# Fitting a nanobody to an AlpA family regulator

How can one binder accommodate both oily side chains and charged groups that are costly to pull out of water? This mostly helical site, on an AlpA family phage regulatory protein from Burkholderiaceae, presents both.

Target sequence: MMSNPLRKIPPGANCLTPKEAYTKFSRQKSWLWDRLKSDATFPRPIYLGPRAPVFLEHELDAWLCSFFDQNN

Starting nanobody (VHH): EVQLLESGGGLVQPGGSLRLSCAASGFTFSLYFMSWVRQAPGKGPEWVSGIGGRSGNTYYADSVKGRFTISRDNSKNTLYLQMNSLRAEDTAVYYCARLVFGPGPHGRPSAYRGQGTLVTVSS

Computed backbone of the complex, before any changes:
């Protein structure tokens, strides 16, 4: 079946490597992989190439902030 | 290892202003989302504001939006909170926080926090 078109990186966005992404949350690589598999709300990476995923910092931050808006 | 040291709290009249500072050490400050969390006497903790590491994108609870401004200086490992138009309900201990997720794919956030700095807004 057809592939999806690649998402574009918004102008001015900060990109994080997978290592930077899991380090940001004070976790390890396995945590990131498990979160991606099990949590549909967790931001998906953008692939700069077949083996070059990056995460958008603003998407990770928004996801993190959603935890505080839910528990008033 | 991780150390967060808040300062700048004090007694202020309603309508007044204060600026809080947080000195961070023991980690790569510029990588982490940083937050201010406050706890009023007899109440649970309330998230106030957050700021992205490299982007500097800012986020605010509705209760402080338009009155408080979060900022950071990554070259000085310092987080700031400018609080304007203060009200009695802003009285709390304010904590600088680096958020941490629990283990597992469904872990929820908690925080490394400093000792806090007391802000009292009273006539």
């Amino acid at each position: 079946m057809m592939s999806n078109p690649l998402r574009k990186i918004p102008p001015g966005a900060n990109c994080l490597t997978p290592k930077e992404a899991y380090t940001k949350f004070s976790r390890q690589k396995s945590w990131l992989w498990d979160r991606l598999k099990s949590d549909a709300t967790f931001p998906r990476p953008i692939y700069l190439g077949p083996r070059a995923p990056v995460f958008l910092e603003h998407e990770l931050d928004a996801w993190l902030c959603s935890f505080f808006d839910q528990n008033n | 290892e991780v150390q967060l040291l808040e300062s700048g709290g004090g007694l202020v009249q309603p309508g007044g202003s204060l600026r809080l500072s947080c000195a961070a050490s023991g980690f790569t400050f510029s990588l982490y989302f940083m937050s201010w969390v406050r706890q009023a006497p007899g109440k649970g903790p309330e998230w106030v504001s957050g700021i992205g590491g490299r982007s500097g994108n800012t986020y605010y609870a509705d209760s402080v939006k338009g009155r408080f401004t979060i900022s950071r200086d990554n070259s000085k490992n310092t987080l700031y909170l400018q609080m304007n138009s203060l009200r009695a309900e802003d009285t709390a201990v304010y904590y600088c926080a680096r958020l941490v997720f629990g283990p597992g794919p469904h872990g929820r956030p908690s925080a490394y926090r400093g000792q806090g700095t007391l802000v009292t807004v009273s006539s």

Every structure here, and every gain or loss in binding, is computed rather than measured. Numbering runs sequentially along each chain, not by an antibody scheme. Target residues are labelled as such; all others belong to the binder. Each round starts from, and is compared with, the best design so far.

## Round 1

Problem: How does N57Y + V100Y + A111Y look for binding?

Solution: Promising: predicted binding improves, and all three substitutions carry forward. In CDR2, N57 only grazes target H58, whereas the larger Y57 rests against it. In CDR3, Y100 lies against target S26 as valine does, and position 111 still has no steady contact. The added packing may help, but no substitution can be credited alone.

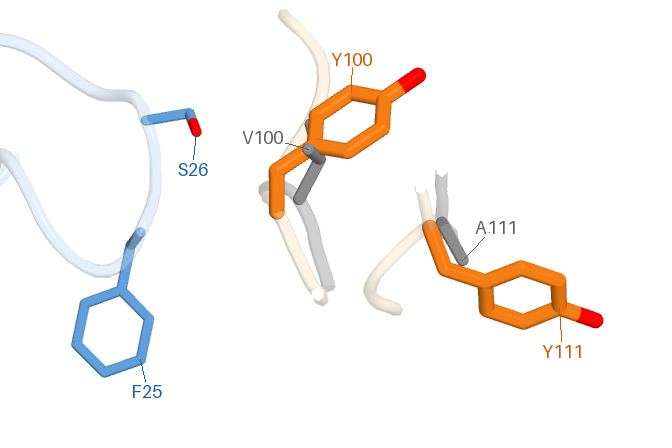
V100Y and A111Y with target F25 and S26, showing old side chains in gray, new ones in orange and target residues in blue. These views use one predicted model apiece and draw its polar contacts as dashes; the text counts only contacts that most of the models share.

## Round 2

Problem: Would you expect G53K to loosen this binder's hold on the target?

Solution: Yes, the predicted hold loosens greatly. The backbone of G53, in CDR2, hydrogen-bonds to target E57. Lysine might seem a good partner for that acid, yet the variant has no reliable pose, perhaps because a long side chain cannot fit.

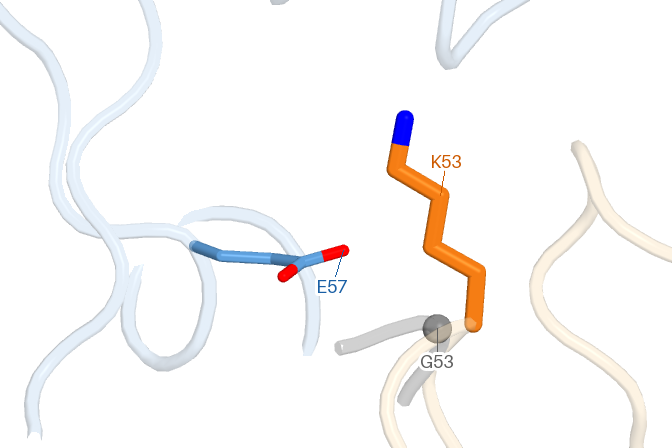
G53K with target E57.

## Round 3

Problem: Does Y32R hurt binding?

Solution: Yes, it hurts predicted binding. Y32, in CDR1, lies against target T23 and K24 and hydrogen-bonds to the backbone of target T23. Arginine instead bonds to target S26, while R98 loses its own bond there. The new bond apparently cannot repay these losses.

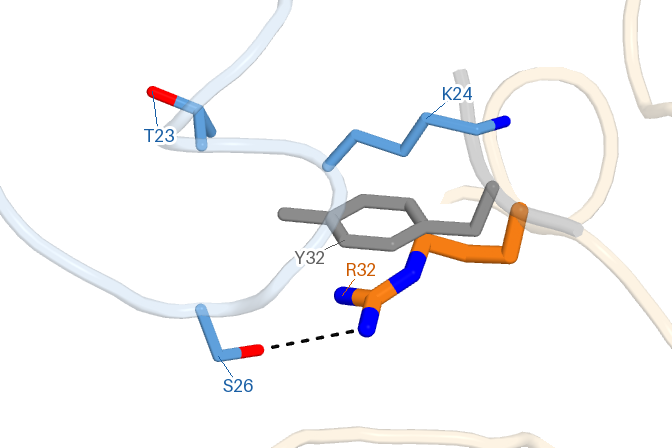
Y32R with target T23, K24 and S26.

## Round 4

Problem: Does F33H improve binding to the target?

Solution: No, it makes predicted binding far worse. F33, in CDR1, covers target D61, L64 and C65. With histidine, the binder cannot be placed confidently, suggesting that this helical surface suits a larger, less polar ring.

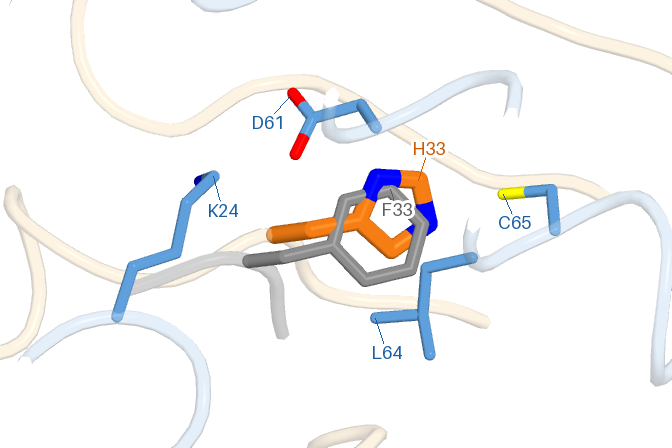
F33H with target K24, D61, L64 and C65.

## Round 5

Problem: How does S55G + L99R look for binding?

Solution: Very poor; predicted binding deteriorates sharply. The S55 backbone bonds to target E57, and L99, in CDR3, nestles against target L64 and F68. The variant finds no convincing pose. A charge on that oily patch is a plausible cause, though glycine may also loosen CDR2.

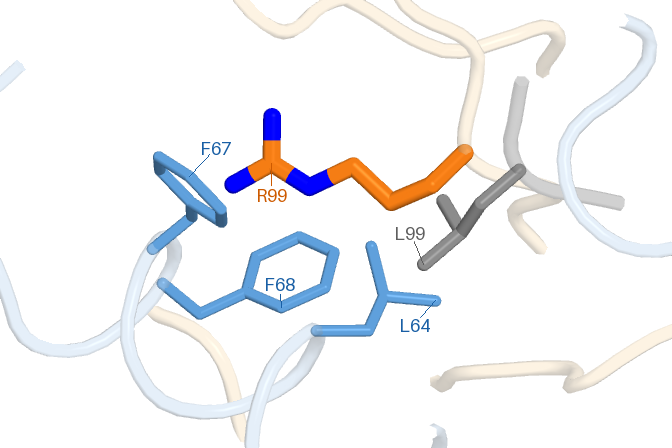
L99R with target L64, F67 and F68.

## Round 6

Problem: Would you expect G52L + Y59A to loosen the binder's hold?

Solution: Yes, the modelled hold is far weaker. In CDR2, G52 skims target E57 and D61, while Y59 leans on target D61 and C65. The variant's placement is uncertain. Leucine may crowd the interface, alanine may leave a gap, or both.

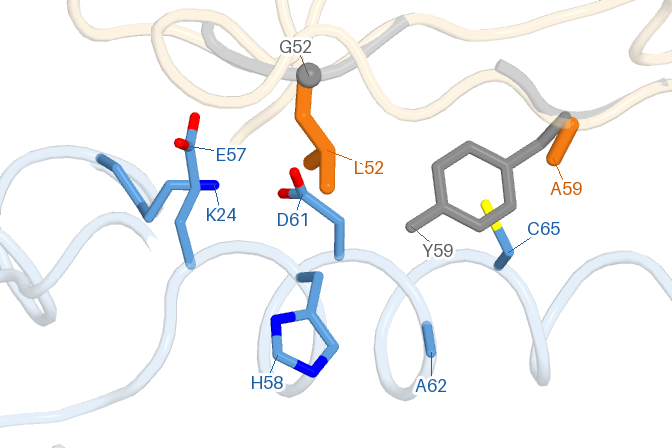
G52L + Y59A laid onto the earlier design's pose, with target E57, H58, D61 and C65.

## Round 7

Problem: Does G53S + R54G hurt binding?

Solution: Yes, predicted binding suffers badly. Both original residues bond through their backbones to target E57, and R54 also meets target N14 and forms a salt bridge with target E20. No dependable pose remains. Glycine cannot supply that charge pair, and serine may crowd position 53, as lysine might.

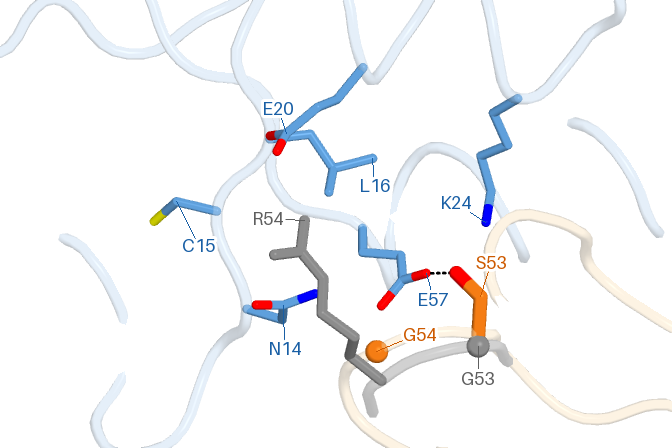
G53S + R54G with target N14, E20 and E57.

## Round 8

Problem: Does L31N + Y100V improve binding?

Solution: No, predicted binding worsens. L31, in CDR1, sits against target E20 and T23, whereas asparagine only brushes target K24. Valine at 100 keeps the contact with target S26, though nearby backbone hydrogen bonds rearrange. Lost leucine packing is a plausible cause, but the substitutions are not separated.

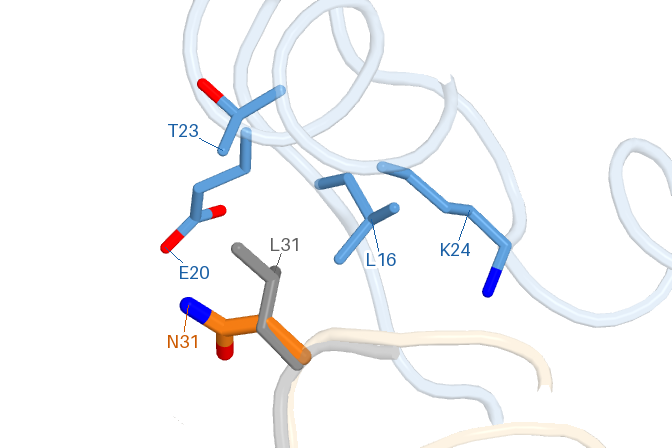
L31N with target L16, E20, T23 and K24.

## Round 9

Problem: How does F101E + P103D + R108Y look for binding?

Solution: Very poor; computed binding falls steeply. F101 nestles among target F25, R27, W31, W63, L64 and F67, with a backbone bond to target F25. P103 grazes target R27, and R108 bonds to the backbone of target F67. The variant has no trustworthy pose. Glutamate in a largely aromatic pocket is the leading suspect, although the other CDR3 changes may contribute.

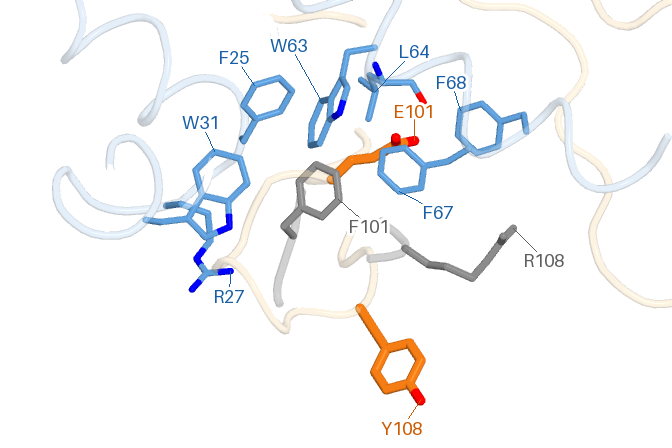
F101E and R108Y laid onto the earlier design's pose, with target F25, W31, W63 and F67.

## Round 10

Problem: Would you expect S55R + Y100F to loosen the binder's hold?

Solution: Yes, it is predicted to loosen. R55 keeps the backbone bond to target E57, reaches target G12 and N14, and bonds to the backbone of target G12. However, F100 only skims target F25 and S26, and L31 loses contact with target E20. The lost packing may outweigh arginine's new contacts.

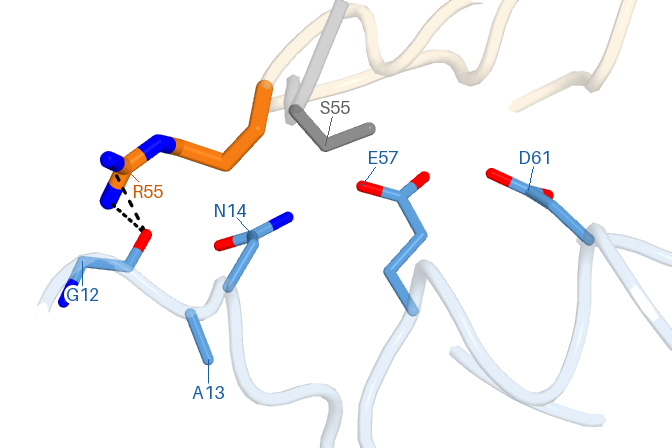
S55R with target G12, N14 and E57.

## Round 11

Problem: Does Y32H hurt binding?

Solution: Yes, modelled binding weakens. Histidine still touches target K24 and bonds to its backbone, but gives up tyrosine's contacts with target T23. F101 also loses its packing against target R27. The shorter ring may lack the reach this position needs.

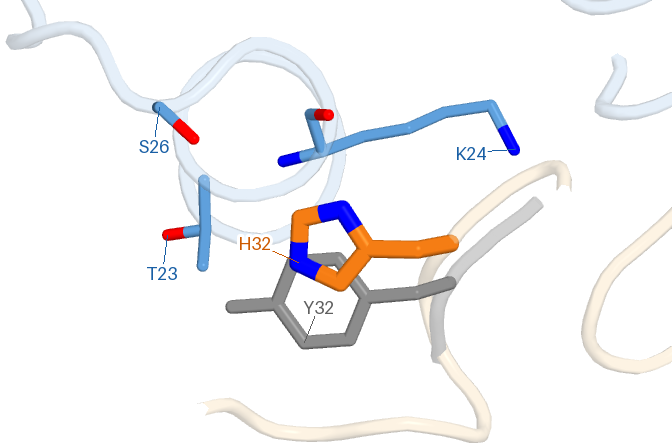
Y32H with target T23, K24 and S26.

## Round 12

Problem: Does L99P improve binding to the target?

Solution: Yes, predicted binding improves greatly, and P99 carries forward. Proline meets target L64 and F68, just as leucine does. Y111 now reaches target F68, but it also does so in the weaker variants of rounds 8 and 11, so contacts alone do not explain the gain. Proline may stiffen CDR3 in a suitable shape while keeping the patch nonpolar.

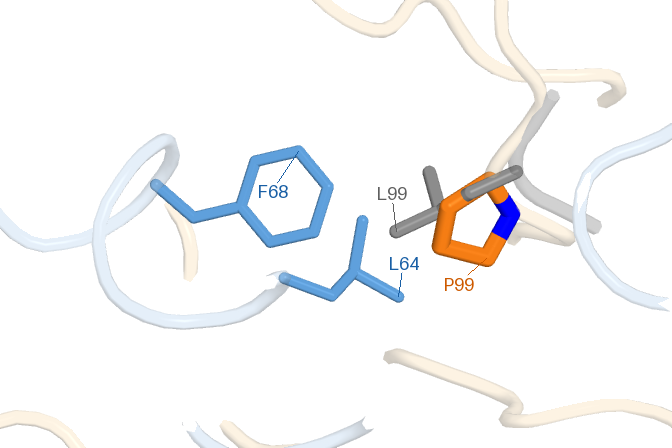
L99P with target L64 and F68.

## Round 13

Problem: How does G104D + R108G look for binding?

Solution: Promising: computed binding improves, and both substitutions carry forward. G104 grazes target R27 while D104 has no steady contact, and position 108 only brushes target F67 before and after. Nearby, P103 gains packing against target R27 and a backbone bond to target W31, P105 settles against target R35, and G102 loses its bond to target R27. The benefit may come indirectly, through a reshaped CDR3.

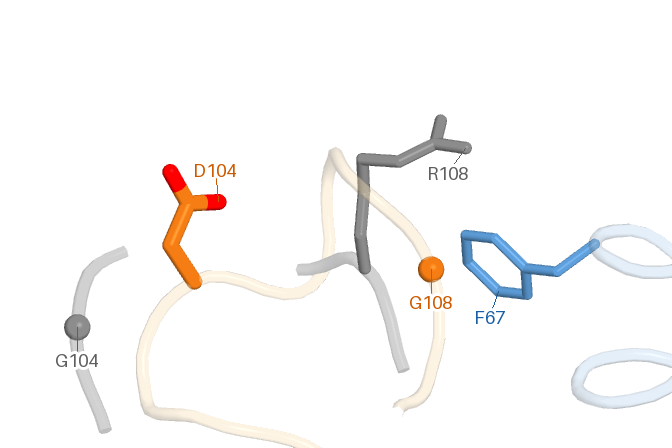
G104D + R108G with target F67.

## Round 14

Problem: Would you expect L31V + Y32V to loosen the binder's hold?

Solution: Yes, the predicted hold is much looser. L31 now spans target E20, T23 and K24, but V31 scarcely reaches target K24. V32 keeps neither tyrosine's packing nor its hydrogen bond. Nonpolar character seems insufficient when both side chains are shortened.

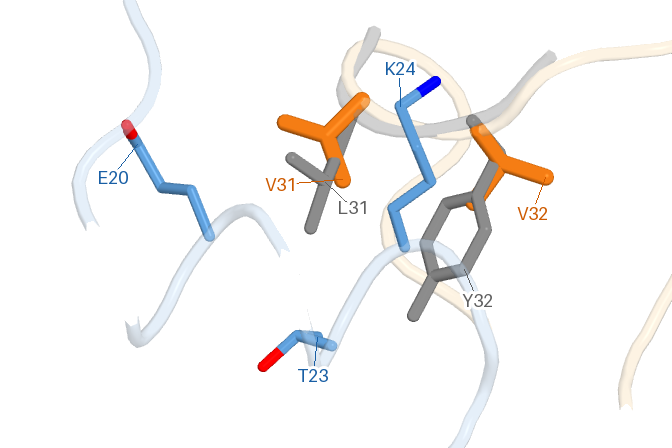
L31V + Y32V with target E20, T23 and K24.

## Round 15

Problem: Does Y32E hurt binding?

Solution: Yes, it hurts predicted binding severely. Glutamate might be expected to pair with target K24, yet it makes no steady contact. Tyrosine's bond to target T23 disappears, as does L31's packing, despite new contacts from W47 and Y59. Together with the other replacements here, this suggests that tyrosine's long, hydroxyl-tipped ring fits particularly well.

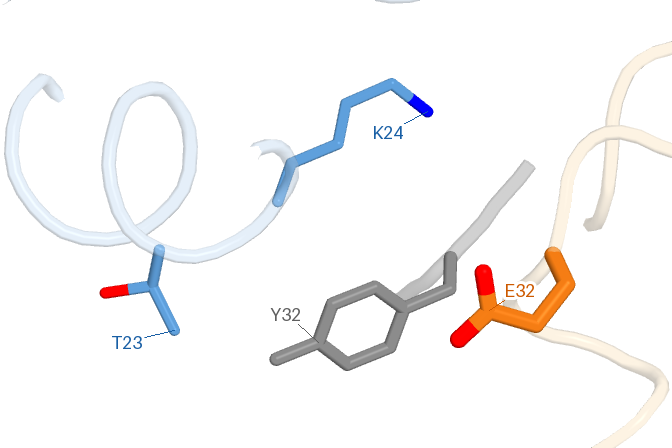
Y32E with target T23 and K24.

## Round 16

Problem: Does L31N + S55I improve binding?

Solution: No, predicted binding becomes far worse. Asparagine again gives up leucine's packing. I55 keeps the backbone bond to target E57 and touches target N14, but R54 loses both that neighbor and its salt bridge with target E20. Y32 also loses its bond to target T23. Disturbing CDR1 and CDR2 together may explain the large drop.

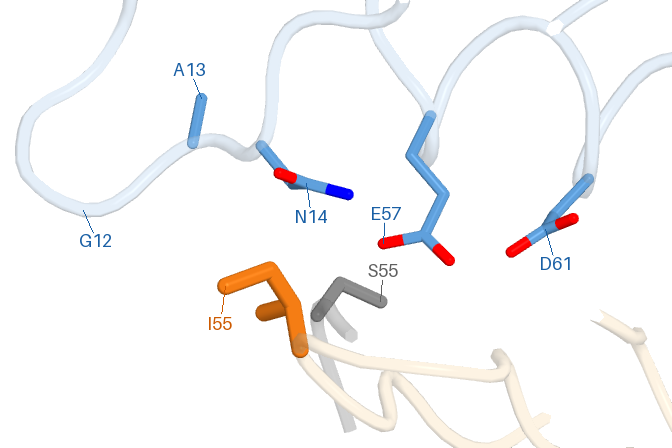
S55I with target N14, E57 and D61.

## The resulting design

The overall best comes from round 13. It carries N57Y + L99P + V100Y + G104D + R108G + A111Y and is predicted to bind far better than the start, with a confidently modelled interface.

Final sequence: EVQLLESGGGLVQPGGSLRLSCAASGFTFSLYFMSWVRQAPGKGPEWVSGIGGRSGYTYYADSVKGRFTISRDNSKNTLYLQMNSLRAEDTAVYYCARPYFGPDPHGGPSYYRGQGTLVTVSS

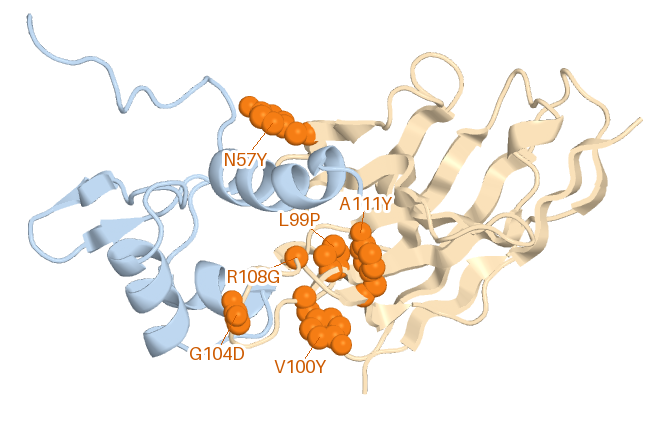
The final complex, with the target in pale blue, the binder in pale orange and side chains that differ from the start as orange spheres.

## What this target wants

The predictions favor a nonpolar core: F101 in the pocket formed in part by target F25, W31 and W63, F33 over target L64 and C65, and P99 against target L64 and F68. Proline at 99 is the only gain traced to a single substitution. W47, P109 and Y111 also cover target F68.

Around this core, they favor leucine's reach at 31, tyrosine's ring and hydroxyl at 32, glycine at 53 beside target E57, and arginine at 54 paired with target E20. Tyrosines at 57, 59 and 100 add packing, while D104 and G108 may shape CDR3. Among these surrounding positions, only 32 and 53 are tested alone.

The predictions argue against charged or more polar side chains in the core, bulk at 52 or 53, and shorter side chains at 31 and 32. They also caution against adding a charge merely because the opposite charge lies nearby on the target.